Changes to a minibinder against PhnG

The target was the phosphonate C-P lyase system protein PhnG from a Rhodospirillaceae bacterium.

Target sequence: MNLDKRSDLEPGPDAARQRWMAVLARAACPELEAAWETTAERPGHTWLRKPETGMSMIRARTGGNGQPFNLGEVTVTRCALKIADGTMGVAYIKGRAHRHAELAALFDALLQDETRHDEIEGRVIAPLERNGQERKATMQRKAAATRVDFFTMATGRKAK

Starting binder sequence: MSRSRSSRSRRAREELRRLSRIQLQAFAESVKDDLDLDASGVEIEVDEDPVNAFASFLLEPRR

The predicted pose of the binder on its target:
Amino acid sequence: MNLDKRSDLEPGPDAARQRWMAVLARAACPELEAAWETTAERPGHTWLRKPETGMSMIRARTGGNGQPFNLGEVTVTRCALKIADGTMGVAYIKGRAHRHAELAALFDALLQDETRHDEIEGRVIAPLERNGQERKATMQRKAAATRVDFFTMATGRKAK
Amino acid sequence: MSRSRSSRSRRAREELRRLSRIQLQAFAESVKDDLDLDASGVEIEVDEDPVNAFASFLLEPRR
């Protein structure tokens, strides 16, 4: 569905936030740590919800219109904080990842500041997104290579 | 007393509910990537109440 009306009425801010939340969630924690170390004027913050690890059920459906079924439970870490100006940042990260969640929430809050957004987007979000895409492509190549090697061993033909 | 706190709490809950849905959608995409389901035509969702993920009264500063 296309909501290309004037910017005032678009859900663009929510879509942009969903994107940077996804990038922050997919990033490696050391990448976020490095990005945080280079962030100027880091604000203080208070916890609205300290990082907490729990379980969430993941449901799936095939074909987009089937009945959902439980795929399994995944460990998640979630948190919410306010930075000094009152802006709220949140994070929902796979695994037992307290520091990852903290950093993701801090960047989520900073990205909402119109005076800092473009700088953080260019320095942090865009590179993390690129790194994540490269990491995914590498994993897909390794998985494909493993399937070929396994198939080759199973057929007894050529090894690679 | 309760005048400003009650109004801020309601607005904060509504904002948090909207943001929780955005966050859960982003998280679901991450899980789909991890399980290598991108090409499967499978849709993923997190079975979590958006309010419970970041319950607004639990997200208020503790006193």
């Amino acid at each position: 569905m296309n909501l290309d009306k004037r910017s005032d009425l678009e859900p663009g801010p929510d879509a942009a936030r969903q994107r940077w939340m996804a990038v922050l969630a997919r990033a490696a924690c050391p990448e976020l740590e490095a990005a945080w170390e280079t962030t100027a004027e880091r604000p203080g913050h208070t916890w609205l919800r300290k990082p907490e690890t729990g379980m969430s059920m993941i449901r799936a459906r095939t074909g987009g219109n089937g009945q959902p079924f439980n795929l399994g439970e995944v460990t998640v870490t979630r948190c919410a904080l306010k930075i000094a100006d009152g802006t709220m940042g949140v994070a929902y990260i796979k695994g037992r990842a307290h520091r990852h969640a903290e950093l993701a929430a801090l960047f989520d809050a900073l990205l909402q500041d119109e005076t800092r957004h473009d700088e953080i987007e260019g320095r942090v979000i865009a590179p993390l997104e690129r790194n994540g895409q490269e990491r995914k492509a590498t994993m897909q190549r390794k998985a494909a290579a493993t399937r070929v090697d396994f198939f080759t061993m199973a057929t007894g033909r050529k090894a690679k | 007393m309760s005048r400003s706190r009650s109004s801020r709490s309601r607005r904060a809950r509504e904002e948090l509910r909207r943001l929780s849905r955005i966050q859960l959608q982003a998280f679901a995409e991450s899980v789909k990537d991890d399980l290598d389901l991108d090409a499967s035509g499978v849709e993923i969702e997190v079975d979590e109440d958006p309010v419970n993920a970041f319950a607004s009264f639990l997200l208020e500063p503790r006193r």

All structures and binding effects were computed, not measured.

Round 1 made Leu24Ser and Leu35Lys in the binder's first helix. The starting design, the initial reference, had no reliable placement on the target, so neither leucine had known partners. The modeling suggested that the pair did not change binding. The placement remained uncertain, and both were dropped.

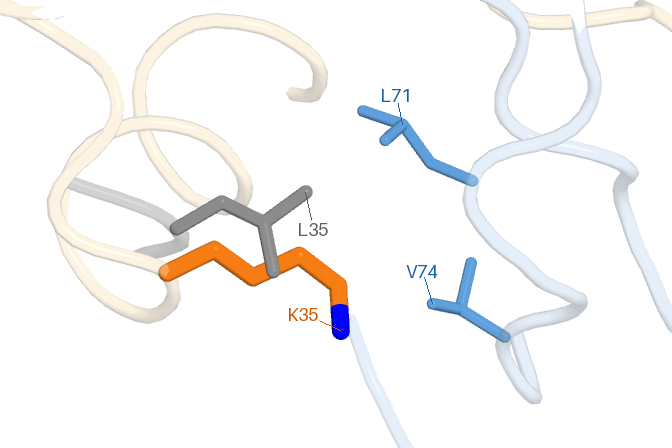
Leu35Lys, with the old side chain in gray, the new one in orange, and target Leu71 and Val74 in blue. Here and below, any dashes link polar atoms that lie close in one sampled model; some don't hold up in repeat predictions, and the text doesn't count them.

Round 2 tried Val31Tyr at another first-helix position without assignable contacts. The change did not alter predicted affinity. With the aromatic ring the binder still lacked a settled position, and valine stayed.

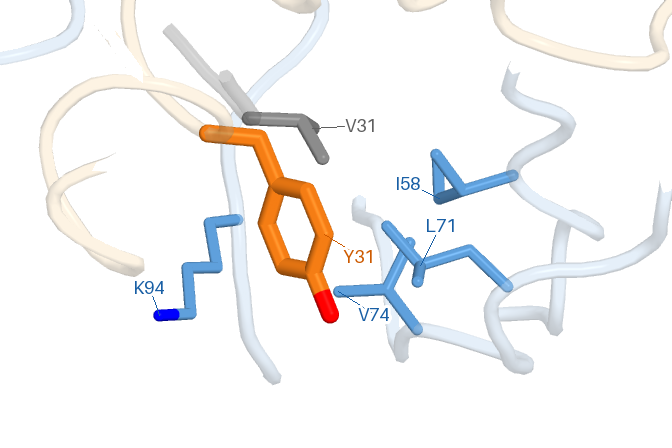
Val31Tyr with target Ile58, Leu71, Val74 and Lys94.

Round 3 made Ser30Val next door, where the serine's partners were likewise unknown. Afterward, the binder was predicted to hold the target far more tightly than the reference did. It now docked in a defined way, with Val30 against target Ala22 and Arg26. A nonpolar side chain probably suited the alanine methyl and the arginine's hydrocarbon stem better than a hydroxyl did. This became the reference.

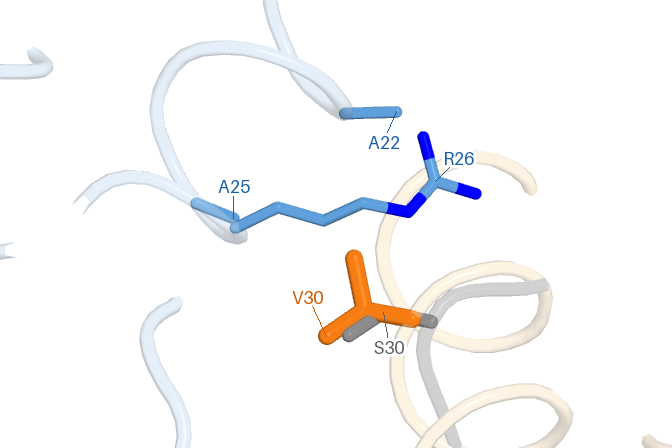
Ser30Val with target Ala22, Ala25 and Arg26.

Round 4 combined Phe27Met and Glu29Met in the first helix. Phe27 had rested against target Val74, Val76, Tyr92, Ile93 and Lys94, while Glu29 hydrogen-bonded to target Gln18 and formed a salt bridge with Arg26. The pair was computed to be strongly unfavorable for binding and was discarded. Met27 kept only target Tyr92 and Lys94, and Met29 lay against target Gln18 and Ala22 without polar bonds. Losing the ring's broad packing, the glutamate's bonds, or both probably outweighed new contacts elsewhere.

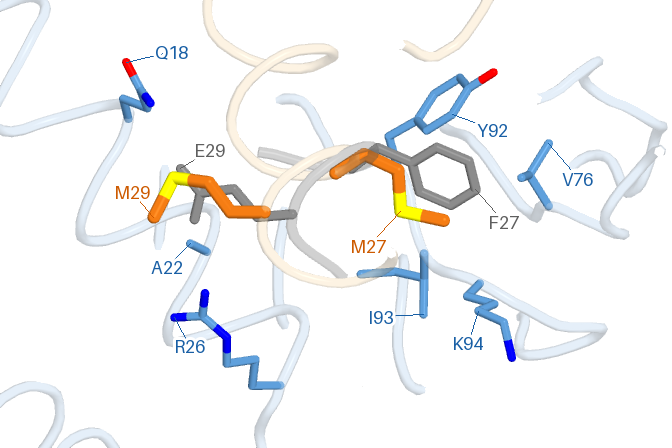
Phe27Met and Glu29Met with target Gln18, Arg26, Val76, Tyr92 and Lys94.

Round 5 changed only that glutamate, the partner of target Gln18 and Arg26. With Glu29Ser swapped in, the design was predicted to bind much like the reference, which stayed. Ser29 still hydrogen-bonded to target Arg26. The salt bridge therefore seemed dispensable, casting suspicion on Phe27Met in the previous round without isolating it.

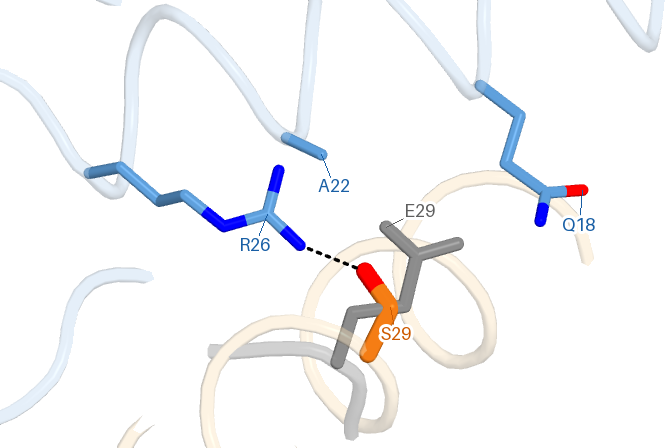
Glu29Ser with target Gln18, Ala22 and Arg26.

Round 6 made Ala53Asp in the second helix, where alanine had grazed target Arg49. Checked in silico, it looked like an upgrade, and it was carried forward. Asp53 only just reached target Arg78, but binder Asn52 gained hydrogen bonds to that arginine and binder Phe54 settled against target Tyr92. A negative charge probably suited this arginine-rich patch and helped seat the helix.

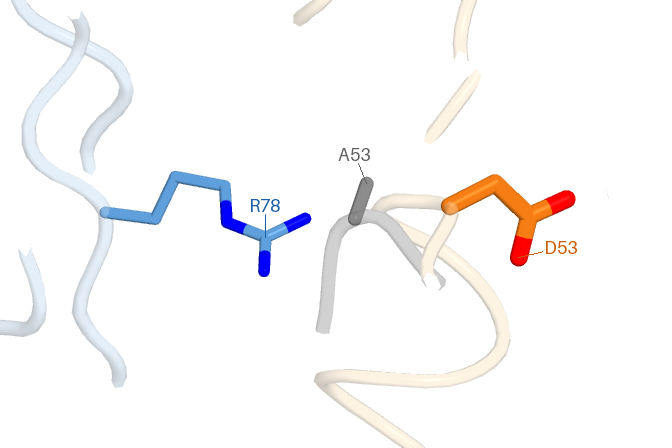
Ala53Asp with target Arg78, the old binder overlaid on the new pose.

Round 7 paired Gln25Arg in the first helix with Pro61Ala in the tail loop. Gln25 had leaned on target Gln18, and Pro61 had brushed target Leu48 and Arg49. The modeled complex suggested no change in binding, and neither was kept. Arg25 retained the same partner and Ala61 packed more closely on the proline's, while binder Glu60 lost its backbone hydrogen bond to target Arg49.

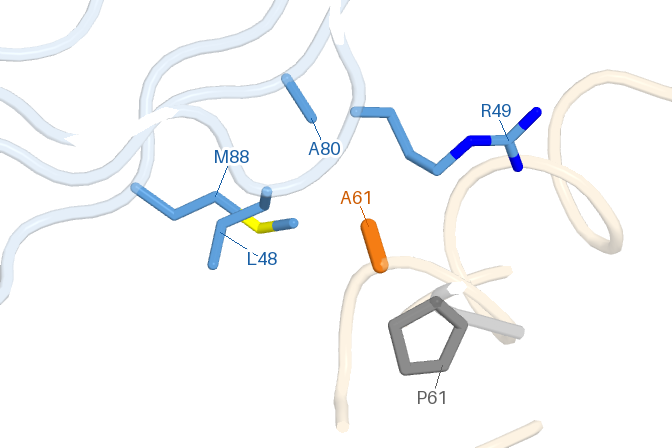
Pro61Ala with target Leu48, Arg49, Ala80 and Met88.

Round 8 took Pro61Ala alone, again replacing the proline at the edge of target Leu48 and Arg49. The change left predicted affinity about the same and was set aside. Alanine packed against both residues, and binder Glu60 traded its backbone hydrogen bond to target Arg49 for a salt bridge. The tail seemed to have comparable ways of lying there.

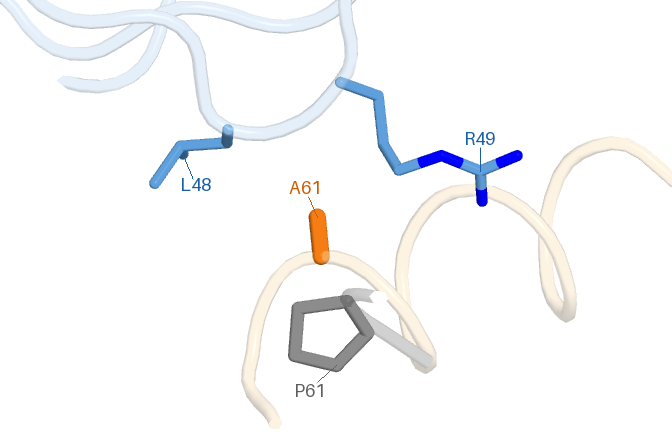
Pro61Ala with target Leu48 and Arg49.

Round 9 isolated Gln25Arg, at the glutamine touching target Gln18. After the change, the binder was expected to hold on about as tightly as the reference, which stood. Arg25 made the same contact, and its charge found no steady partner.

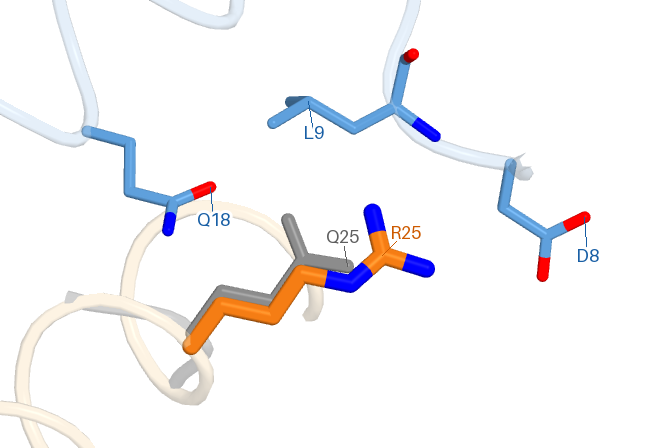
Gln25Arg with target Asp8, Leu9 and Gln18.

Round 10 made Arg62Leu in the tail, where the arginine had lightly touched target Arg49. It was predicted to be neutral for binding and was not retained. Leu62 had no lasting contact, though binder Leu58 gained one with target Val90. Any repulsion between the two arginines had apparently cost little.

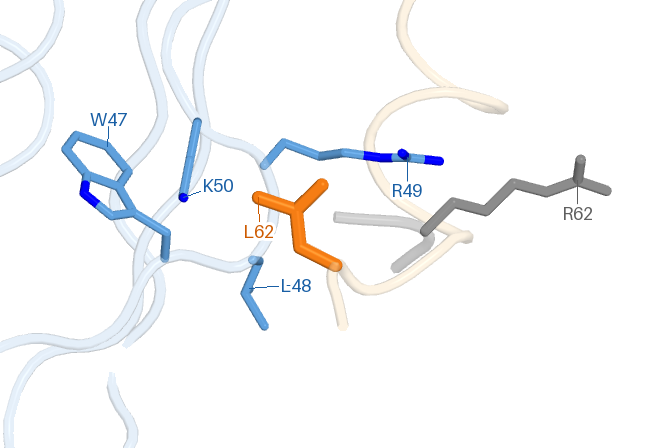
Arg62Leu with target Trp47, Leu48, Arg49 and Lys50, the old binder overlaid on the new pose.

Round 11 tried Glu45Asp at a loop residue that lay against target Arg59 and shared a backbone-to-backbone hydrogen bond with it. With aspartate swapped in, the modeled design bound just like the reference, so glutamate stayed. Asp45 lost the packing but kept the bond, which needs no particular side-chain length and was probably the more useful contact.

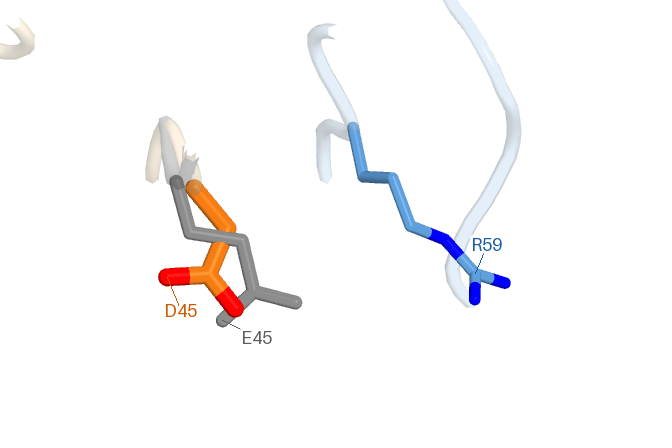
Glu45Asp with target Arg59.

Round 12 returned to the glutamine against target Gln18 with Gln25Met. Checked computationally, it looked like a wash and was dropped. Met25 touched the same residue. Polar, charged and nonpolar side chains had now fared alike there, suggesting a permissive position.

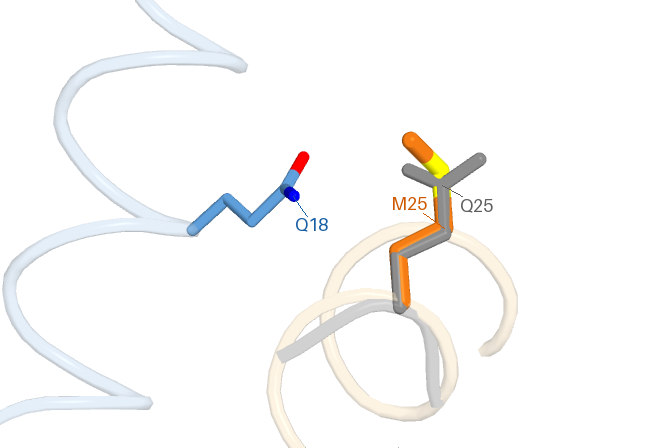
Gln25Met with target Gln18.

Round 13 combined Gln23Thr in the first helix with Glu48Ser in the second. Gln23 had contacted target Met21, Ala91 and Tyr92 and hydrogen-bonded to the tyrosine's backbone. Glu48 had formed a salt bridge with target Arg78, and both touched and hydrogen-bonded to that tyrosine. The modeled complex suggested that the pair loosened binding, and the reference stayed. Thr23 reached only target Tyr92, without the backbone bond, while Ser48 hydrogen-bonded to target Arg78 and Tyr92. The shorter side chains probably gave up useful packing and charge pairing, but their effects could not be separated.

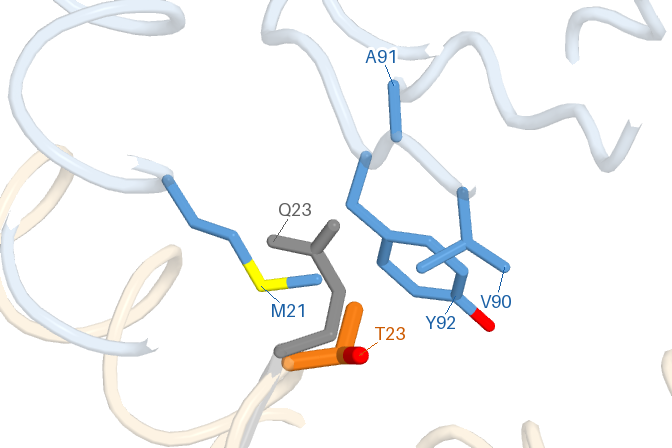
Gln23Thr with target Met21, Val90, Ala91 and Tyr92.

Round 14 made Gln23Phe, at the same glutamine beside target Met21, Ala91 and Tyr92, and Glu60His, at the tail residue with a backbone hydrogen bond to target Arg49. Together they did not alter predicted affinity, and neither was kept. Both hydrogen bonds disappeared and His60 only skimmed target Arg49, but Phe23 extended its packing to target Arg17 and Val90. The ring's larger surface may have offset the losses.

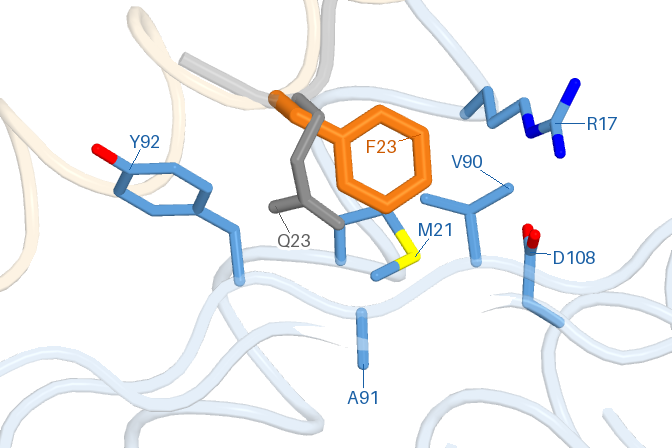
Gln23Phe with target Arg17, Met21, Val90, Ala91 and Tyr92.

Round 15 made Val30Ala, trimming the side chain against target Ala22 and Arg26. Afterward, the binder's predicted grip was about as tight as that of the reference, and valine stayed. Ala30 touched target Ala25, while binder Asp33 took up packing on target Arg26. The earlier gain over serine thus seemed to reflect nonpolar character more than valine's shape.

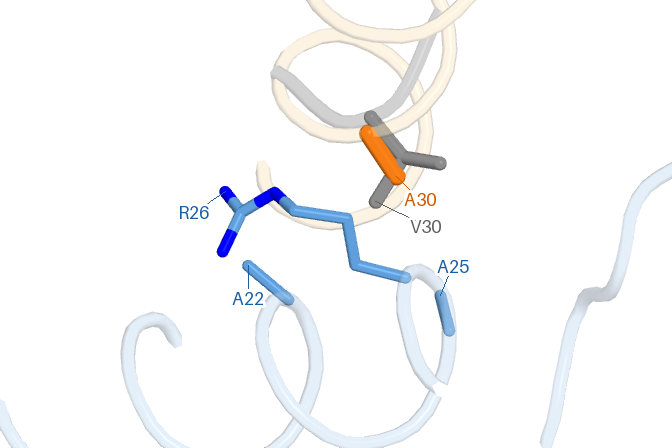
Val30Ala with target Ala22, Ala25 and Arg26.

Round 16 joined Val31Leu in the first helix with Pro50Met in the second. Val31 had touched target Ile58, and Pro50 had no steady partner. The pair was predicted to be favorable for binding and became the reference. Leu31 spanned target Ile58 and Lys94, while Met50 lightly met target Ser56 and Tyr92. Binder Phe27, Val30 and Asp34 gained contacts with target Ile58, Ala25 and Lys94, respectively, although Phe27 lost target Val74 and Ile93. Leucine's longer reach or the removal of proline from a helix may have helped, but neither change was tried alone.

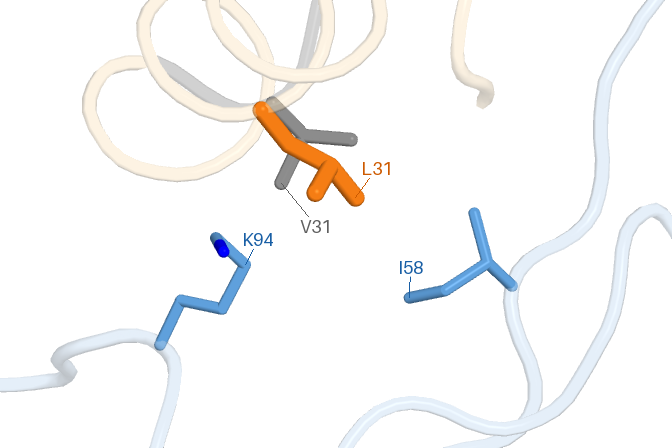
Val31Leu with target Ile58 and Lys94.

The best design carried Ser30Val, Val31Leu, Pro50Met and Ala53Asp. It had a confidently modeled interface and was predicted to bind far better than the start.

Final binder sequence: MSRSRSSRSRRAREELRRLSRIQLQAFAEVLKDDLDLDASGVEIEVDEDMVNDFASFLLEPRR

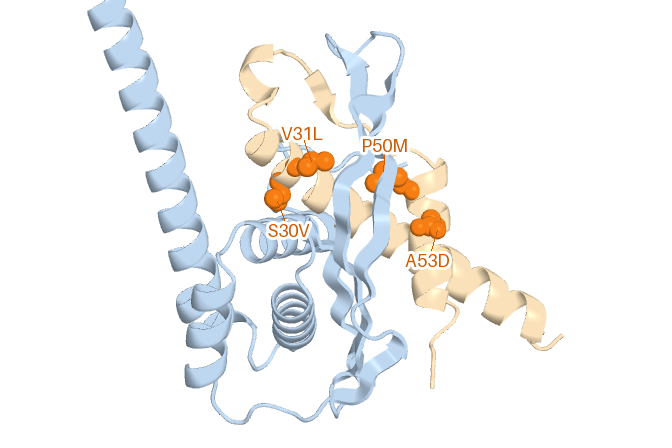
The final complex, with the target in pale blue, the binder in pale orange and the changed side chains as orange spheres.

Overall, the predictions favored a nonpolar face on the binder's first helix. The clearest preference was for valine or alanine over serine at position 30, facing target Ala22, Ala25 and Arg26. The favored design also placed an aromatic Phe27 against target Ile58, Val76, Tyr92 and Lys94, with leucine at binder position 31, which helped when paired with methionine at 50. Binder position 23 appeared to suit a side chain long enough to span target Met21 and Tyr92, such as glutamine or phenylalanine.

On the second helix, the predictions favored an acidic residue at 53 near target Arg78, against which binder Phe54 and Phe57 also packed. Between the helices, binder Gly41, Glu43 and Glu45 made backbone hydrogen bonds with target Gly63, Arg61 and Arg59. Binder positions 25, 29, 45, 61 and 62 tolerated the single changes tried. Besides serine at 30, the predictions argued against Phe27Met with Glu29Met and Gln23Thr with Glu48Ser, pairs that each thinned the packing around target Tyr92 and removed a salt bridge.